Student: The target is a cupin type-2 domain-containing protein from Streptomyces: MGGQQATVRTAGARKPSAPAGRKIVIPPGGCTGWHYHRVRLDAVVLAGTLTRVLHDGTIAVHRAGTAFVEPAGIRHLHLGHNLGSEPVVLHVTPALPPGTPFSIPAPAPHGVTPAVCREHAGEPVPPG

The starting nanobody, numbered sequentially along its chain, is: EVQVVESGGGLVQPGGSLRLSCAASGFASSSLVLVIGWYRQAPGNQHERVAIILKSGLKMYPDSVKGRFTISRDNAKNTGYLQMNSLKSEDTAVYYCATTIFSPGEPAKNYWGQGTQVTVSS

Backbone model:
Amino acid sequence: MGGQQATVRTAGARKPSAPAGRKIVIPPGGCTGWHYHRVRLDAVVLAGTLTRVLHDGTIAVHRAGTAFVEPAGIRHLHLGHNLGSEPVVLHVTPALPPGTPFSIPAPAPHGVTPAVCREHAGEPVPPG
Amino acid sequence: EVQVVESGGGLVQPGGSLRLSCAASGFASSSLVLVIGWYRQAPGNQHERVAIILKSGLKMYPDSVKGRFTISRDNAKNTGYLQMNSLKSEDTAVYYCATTIFSPGEPAKNYWGQGTQVTVSS
């Protein structure tokens, strides 16, 4: 059950102007937990600075006003961290069919310590 | 001017230990050191990521060093440490510290130290 930010109305046979999406808020010190997606997702950083850790240890830092892609599949396991002092706000598209989760939780990759952050993409479980 | 300075390299026998330090300085108090990482390169090889630690304390290691190396950081001093135990000849390399530093209003930037030699030889 995805959280849409606005009710989208379509007028007759006209195409929708924008797909529905999900807004995700990660407070300072929070994170998404390790996860993957079943489908490709496009993300825009609306506020704050997001630090992403990819499955191979690659670090990507995304400031407000930038966009990035999260590829589909368990081979693209990743974690989003808010290491700054401001909330991170993301808008993630496209909307998914009913009953399709945006994120599928998974264990951390080999060689990674357990998460040491408060999970906030619907899973408020801080580490240790 | 941002500076990243490694120390603690040297010559050690197989099975021995070394502790590397990485001090980052020269940035505004509003900046954040998001990531401290250790990388190594032996002659003729590509850089290998050896350990990273995020400001949150999250750590990652490749299988080649897991259980032998421990990364840590002191956020108040903007200093990272790599404790290297049970050293093997295969660990011989130049070890580089890299930091990812975020400053408000700017993209995050990576800064590298000059490297410190670690030699494991009987």
């Amino acid at each position: 059950m995805g959280g849409q930010q606005a009710t989208v109305r379509t007028a007759g046979a006209r195409k929708p102007s924008a797909p529905a999406g999900r807004k995700i808020v990660i407070p300072p010190g929070g994170c998404t937990g390790w996860h993957y997606h079943r489908v490709r997702l496009d993300a825009v950083v609306l506020a704050g600075t997001l630090t992403r850790v990819l499955h191979d240890g690659t670090i990507a830092v995304h400031r407000a006003g930038t966009a990035f892609v999260e590829p589909a599949g368990i081979r693209h396991l990743h974690l989003g961290h808010n290491l700054g002092s401001e909330p991170v706000v993301l808008h993630v598209t496209p909307a998914l069919p009913p009953g399709t989760p945006f994120s599928i939780p998974a264990p951390a990759p080999h060689g990674v310590t357990p998460a040491v952050c408060r999970e906030h993409a619907g899973e408020p479980v801080p580490p240790g | 001017e941002v500076q990243v300075v490694e120390s603690g390299g040297g010559l050690v026998q197989p099975g021995g230990s070394l502790r590397l330090s990485c001090a980052a300085s020269g940035f505004a108090s509003s900046s954040l050191v998001l990531v401290i990482g250790w990388y190594r390169q032996a002659p003729g090889n590509q850089h290998e990521r050896v350990a990273i630690i995020l400001k949150s304390g999250l750590k990652m290691y490749p299988d080649s060093v897991k259980g032998r190396f421990t990364i840590s950081r002191d956020n108040a001093k903007n200093t990272g440490y790599l404790q290297m135990n049970s050293l093997k000849s295969e660990d011989t390399a130049v070890y580089y510290c890299a930091t990812t530093i975020f400053s408000p209003g700017e993209p995050a930037k990576n800064y590298w130290g000059q490297g410190t030699q670690v030699t494991v030889s009987s």

All structures and binding outcomes here are computed predictions, not measurements.

Rate Thr100→Ile in the binder's CDR3: helps, hurts, or neutral?

Tutor: Helps, by prediction. Thr100 only grazes target Val61, whereas isoleucine packs against target Ile59, and binder Leu58 gains contact with target Ala115. A larger, nonpolar side chain probably suits this hydrophobic strand better. This mutant becomes the reference.

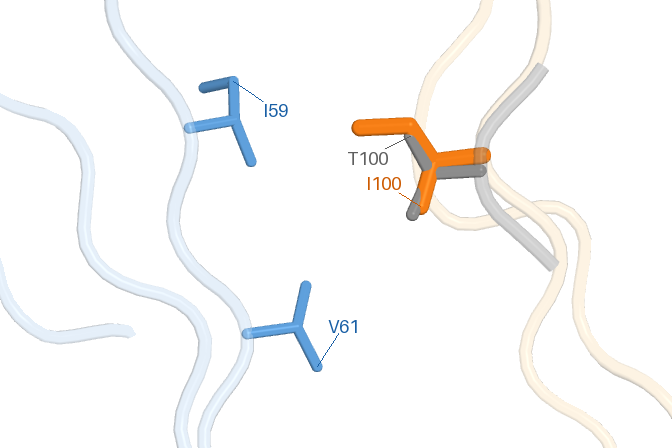
Thr100→Ile beside target Ile59 and Val61, with the old side chain gray, the new one orange and target residues blue. These views use one predicted model apiece and draw its polar contacts as dashes; a bond that most other predictions lack is treated as absent in the text.

Student: Which direction does affinity move with Lys55→Leu/Phe102→Ala?

Tutor: Sharply downward, in the prediction. In the reference, CDR2's Lys55 rests on target Leu83 and CDR3's Phe102 on target Thr49. The mutant has no reliable bound arrangement, and neither swap can be blamed alone.

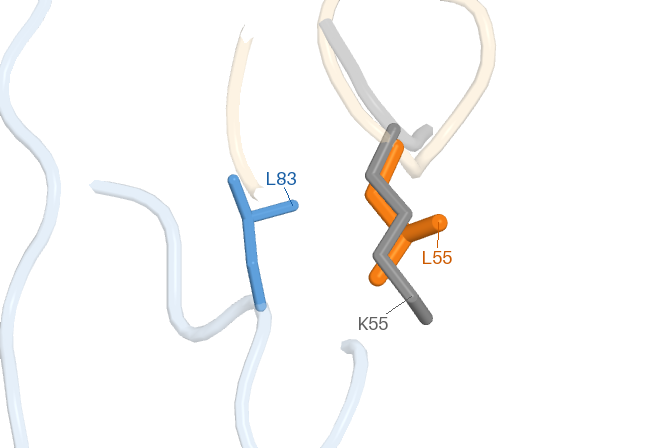
Lys55→Leu beside target Leu83.

Student: Tell me whether Leu34→Met/Met60→Val affects binding.

Tutor: It seems to: predicted binding weakens greatly. Leu34 in CDR1 ordinarily meets target Val61 and Leu83, while Met60 in CDR2 spans target Gly57 and Val112. Valine may be too short for that span, but the swaps come together and the mutant's placement is uncertain.

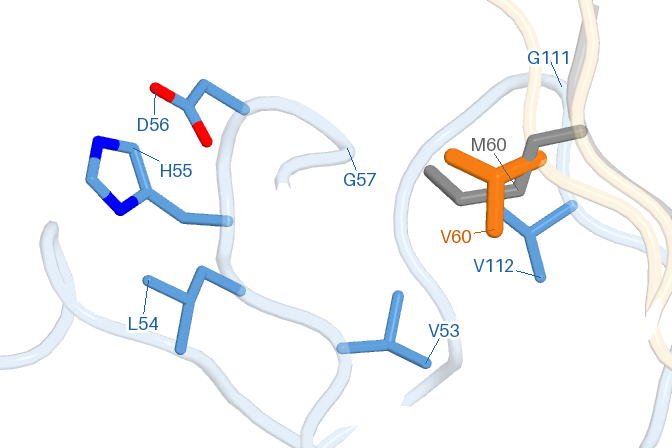
Met60→Val near target Val53, Gly57 and Val112.

Student: Does Leu54→Val in CDR2 help or hurt?

Tutor: It is predicted to hurt badly. Leu54 lies against target Leu83, and with valine no convincing complex emerges. Valine is still hydrophobic, so leucine's reach or shape probably matters.

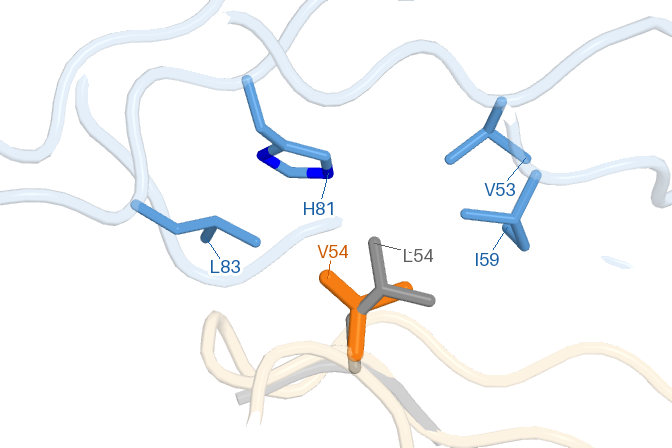
Leu54→Val among target Val53, Ile59, His81 and Leu83.

Student: Imagine a binder differing from the reference only by Leu58→Gln. How would its affinity compare?

Tutor: Its expected affinity is far lower. Leu58 in CDR2 nestles against Val112 and Ala115 in a target loop, and the mutant cannot be placed confidently. A polar amide is plausibly a poor partner for those nonpolar side chains.

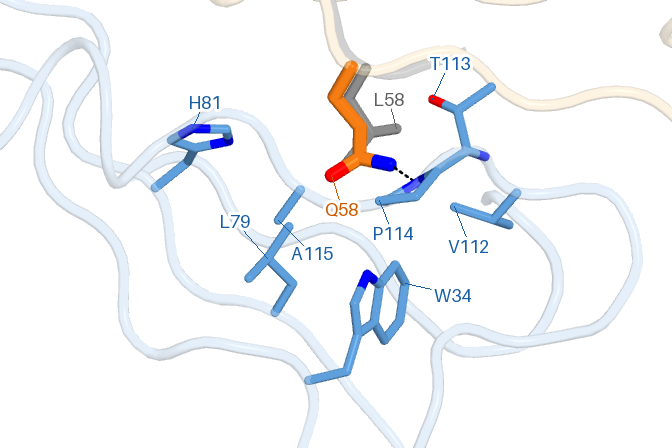
Leu58→Gln near target His81, Val112, Pro114 and Ala115.

Student: Rate Met60→Asn: helps, hurts, or neutral?

Tutor: Hurts severely, according to the prediction. Methionine's packing on target Gly57 and Val112 gives way to an uncertain pose. This single swap suggests that the site needs length, nonpolar character or both.

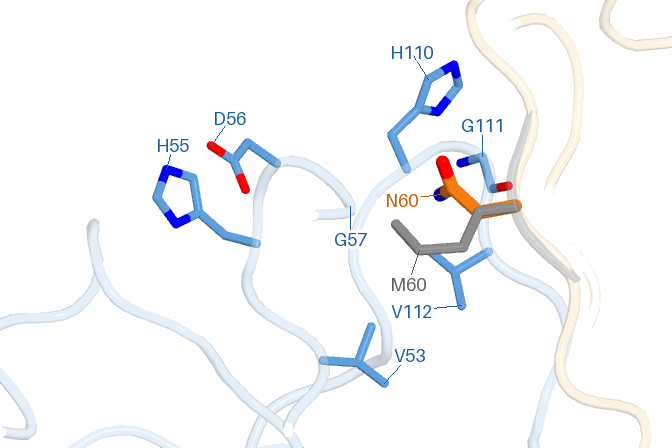
Met60→Asn, laid onto the earlier design's pose, near target Val53, Gly57 and Val112.

Student: Which way does affinity move with Lys59→Leu in CDR2?

Tutor: Predicted affinity stays about level. Either residue touches target Thr113 and hydrogen-bonds to it through the binder's backbone, which may explain the tolerance. Binder Met60 gains target Val53, while binder Ile52 loses its packing on target Ile59. The swap is not kept.

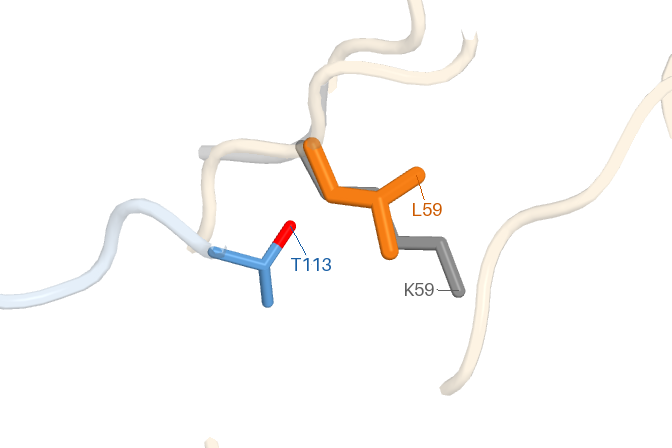
Lys59→Leu beside target Thr113.

Student: Tell me whether Leu34→Ser/Gly105→Asp affects binding.

Tutor: It seems to: modelled binding weakens. Serine keeps leucine's contact with target Leu83 but loses target Val61. Position 105 in CDR3 makes no lasting target contact with either residue. The lost hydrophobic packing is a plausible cause, though an effect of the aspartate cannot be excluded.

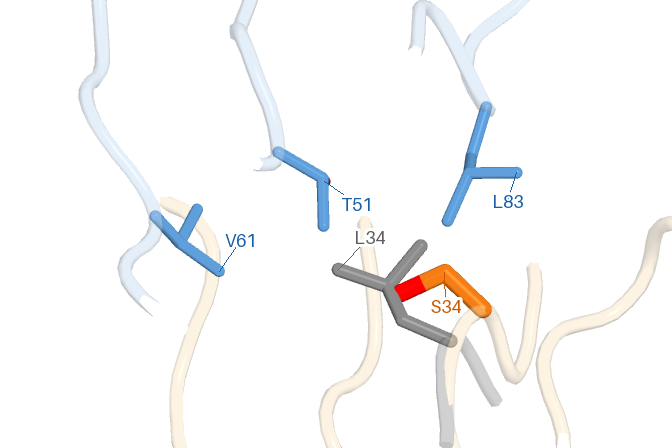
Leu34→Ser near target Thr51, Val61 and Leu83.

Student: Does Lys59→Ala/Phe102→Leu help or hurt?

Tutor: It is predicted to help. Alanine preserves the backbone hydrogen bonds to target Thr113, and leucine sits on target Thr49 as phenylalanine does. Binder Leu32 gains target Gly84, while binder Val35 eases off target Ile59. These contacts don't reveal which swap brings the gain, and both enter the new reference.

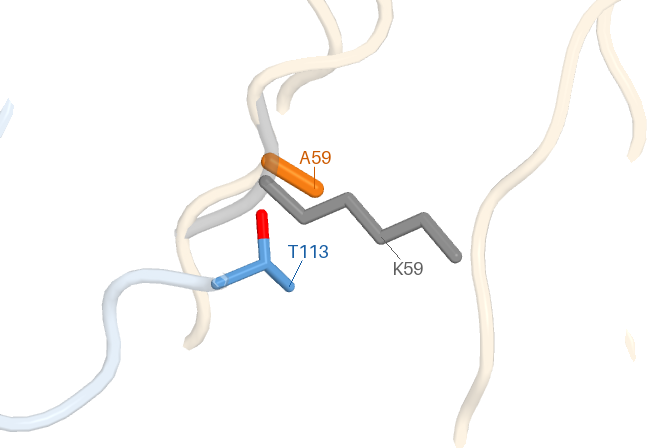
Lys59→Ala beside target Thr113.

Student: Imagine that reference with Leu34→Trp/Tyr61→Asn. How would its affinity compare?

Tutor: Much lower, as computed, with no dependable pose. Tryptophan may crowd the spot where Leu34 meets target Val61 and Leu83. Tyr61 in CDR2 bonds backbone to backbone with target Gly111, and replacing its ring might unsettle that segment. Either swap could be responsible.

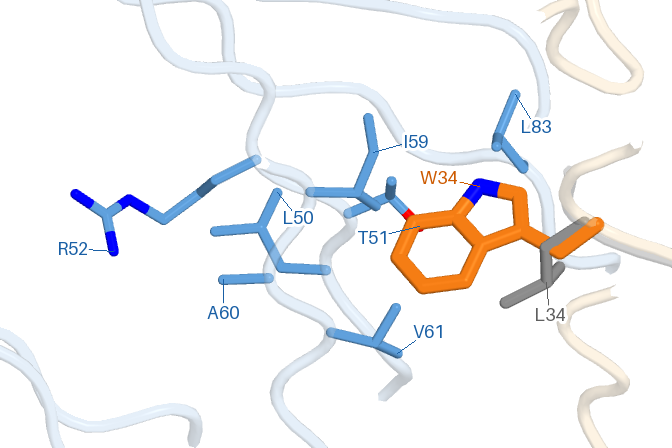
Leu34→Trp, laid onto the earlier design's pose, near target Thr51, Ile59, Val61 and Leu83.

Student: Rate Val35→Ala in CDR1: helps, hurts, or neutral?

Tutor: Helps, in the prediction. Val35 only brushes target Ile59, and alanine has no steady target contact. However, binder Leu54 now reaches target Ile59, and the binder's framework Arg49 shifts its hydrogen bond from the backbone of target Asp56 to that of Gly57. The smaller residue may let its neighbours settle. This mutant becomes the reference.

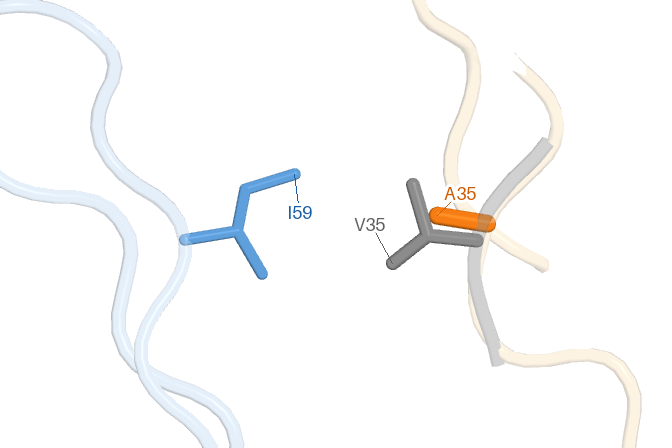
Val35→Ala beside target Ile59.

Student: Which direction does affinity move with Ile52→Val in CDR2?

Tutor: Nowhere much; the computed affinity stays put. Both residues merely skim target Ile59, so trimming a carbon probably costs little. Binder Arg49 regains its bond to the backbone of target Asp56, but the reference keeps Ile52.

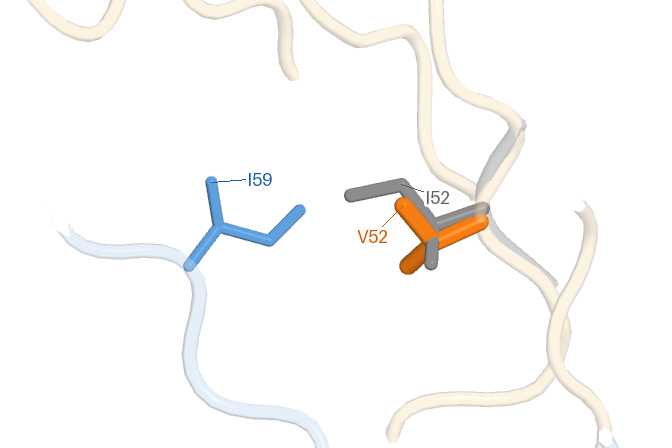
Ile52→Val beside target Ile59.

Student: Tell me whether Leu58→Val affects binding.

Tutor: It seems to: predicted binding weakens. Valine retains target Ala115 but loses Val112, and binder Met60 slips off target Gly57. Together with the glutamine mutant, this suggests that position 58 needs both hydrophobicity and reach.

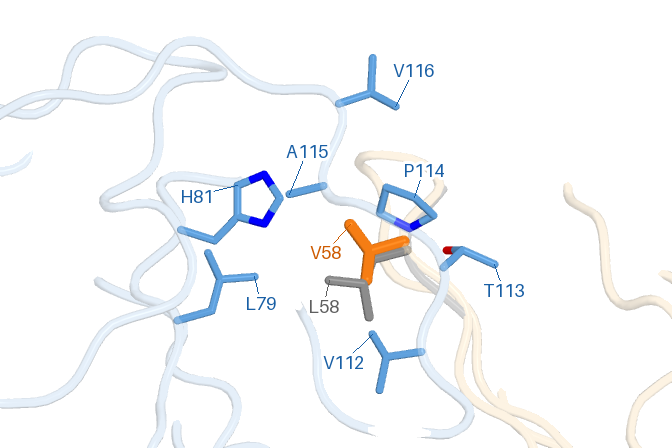
Leu58→Val near target His81, Val112, Pro114 and Ala115.

Student: Does Ile100→Arg help or hurt?

Tutor: It is expected to hurt greatly. Ile100 rests on target Ile59, whereas the arginine mutant finds no trustworthy pose. A long, charged side chain probably fits poorly on a patch that also favors isoleucine over threonine.

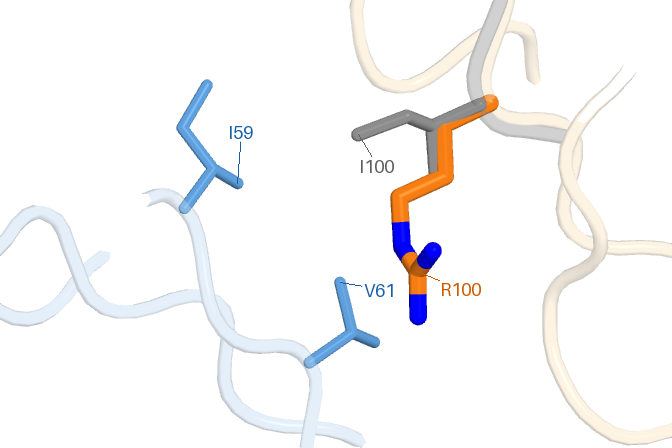
Ile100→Arg, laid onto the earlier design's pose, beside target Ile59 and Val61.

Student: Imagine the reference with only Leu54→Trp/Lys55→Leu changed. How would its affinity compare?

Tutor: Far lower, by prediction. In the reference, Leu54 contacts target Ile59 and Leu83, and Lys55 also leans on that Leu83. The mutant's placement is unresolved. Tryptophan may be too bulky, but Lys55→Leu appears in both this and an earlier steep decline, never alone, so the cause stays open.

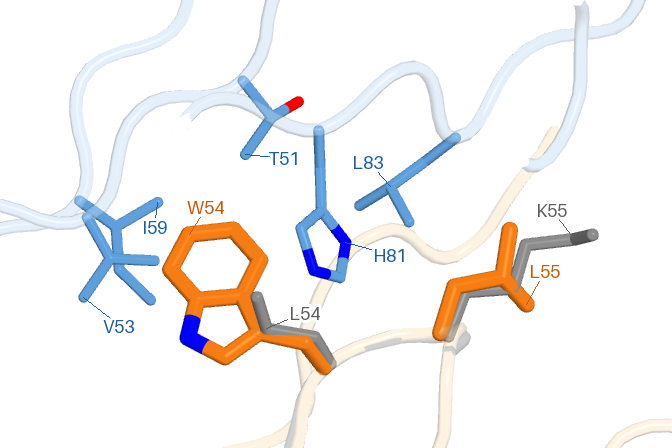
Leu54→Trp/Lys55→Leu, laid onto the earlier design's pose, near target Val53, Ile59, His81 and Leu83.

Student: Which design ranks highest overall?

Tutor: The one carrying Val35→Ala/Lys59→Ala/Thr100→Ile/Phe102→Leu, which has a confidently modelled interface and is predicted to bind far better than the start. Its sequence is: EVQVVESGGGLVQPGGSLRLSCAASGFASSSLVLAIGWYRQAPGNQHERVAIILKSGLAMYPDSVKGRFTISRDNAKNTGYLQMNSLKSEDTAVYYCATIILSPGEPAKNYWGQGTQVTVSS

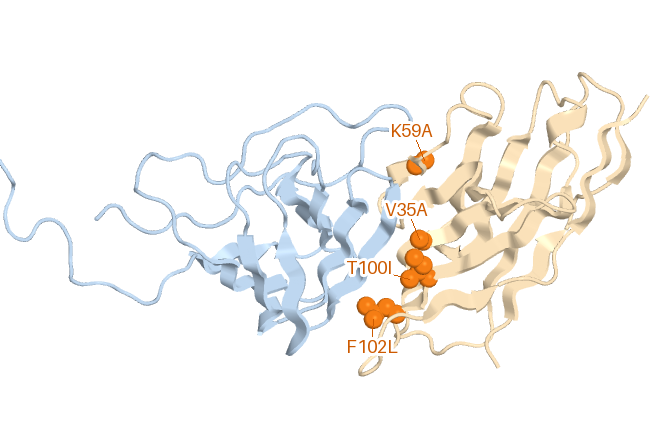
The whole final complex, with the target pale blue, the binder pale orange and side chains that differ from the start as orange spheres.

Student: What does this target want from a binder?

Tutor: The predictions favor medium-sized nonpolar side chains on its hydrophobic strands and loops. Binder Leu34 covers target Val61 and Leu83, binder Leu54 covers target Ile59 and Leu83, and binder Ile100 also meets target Ile59. Binder Leu58 holds target Val112 and Ala115, while binder Met60 bridges target Val53, Gly57, Ile59 and Val112.

Hydrogen bonds accompany this packing. The backbones of binder Ala59 and Tyr61 pair with target Thr113 and Gly111, and binder position 59 accepts lysine, leucine or alanine. Binder Arg49, Ser56 and Asp63 bond to target Gly57, His81 and His110 respectively, though no swap tests them. Elsewhere on the binder, alanine is favored at 35, leucine is accommodated at 102, and isoleucine or valine serves at 52.

The predictions argue against shortening binder Leu54 or Leu58 to valine, and against polar or charged replacements at 58, 60 and 100. With less certainty, since the evidence comes from paired swaps, they also discourage replacing binder Leu34, Lys55 or Tyr61, or putting tryptophan at 54 or alanine at 102.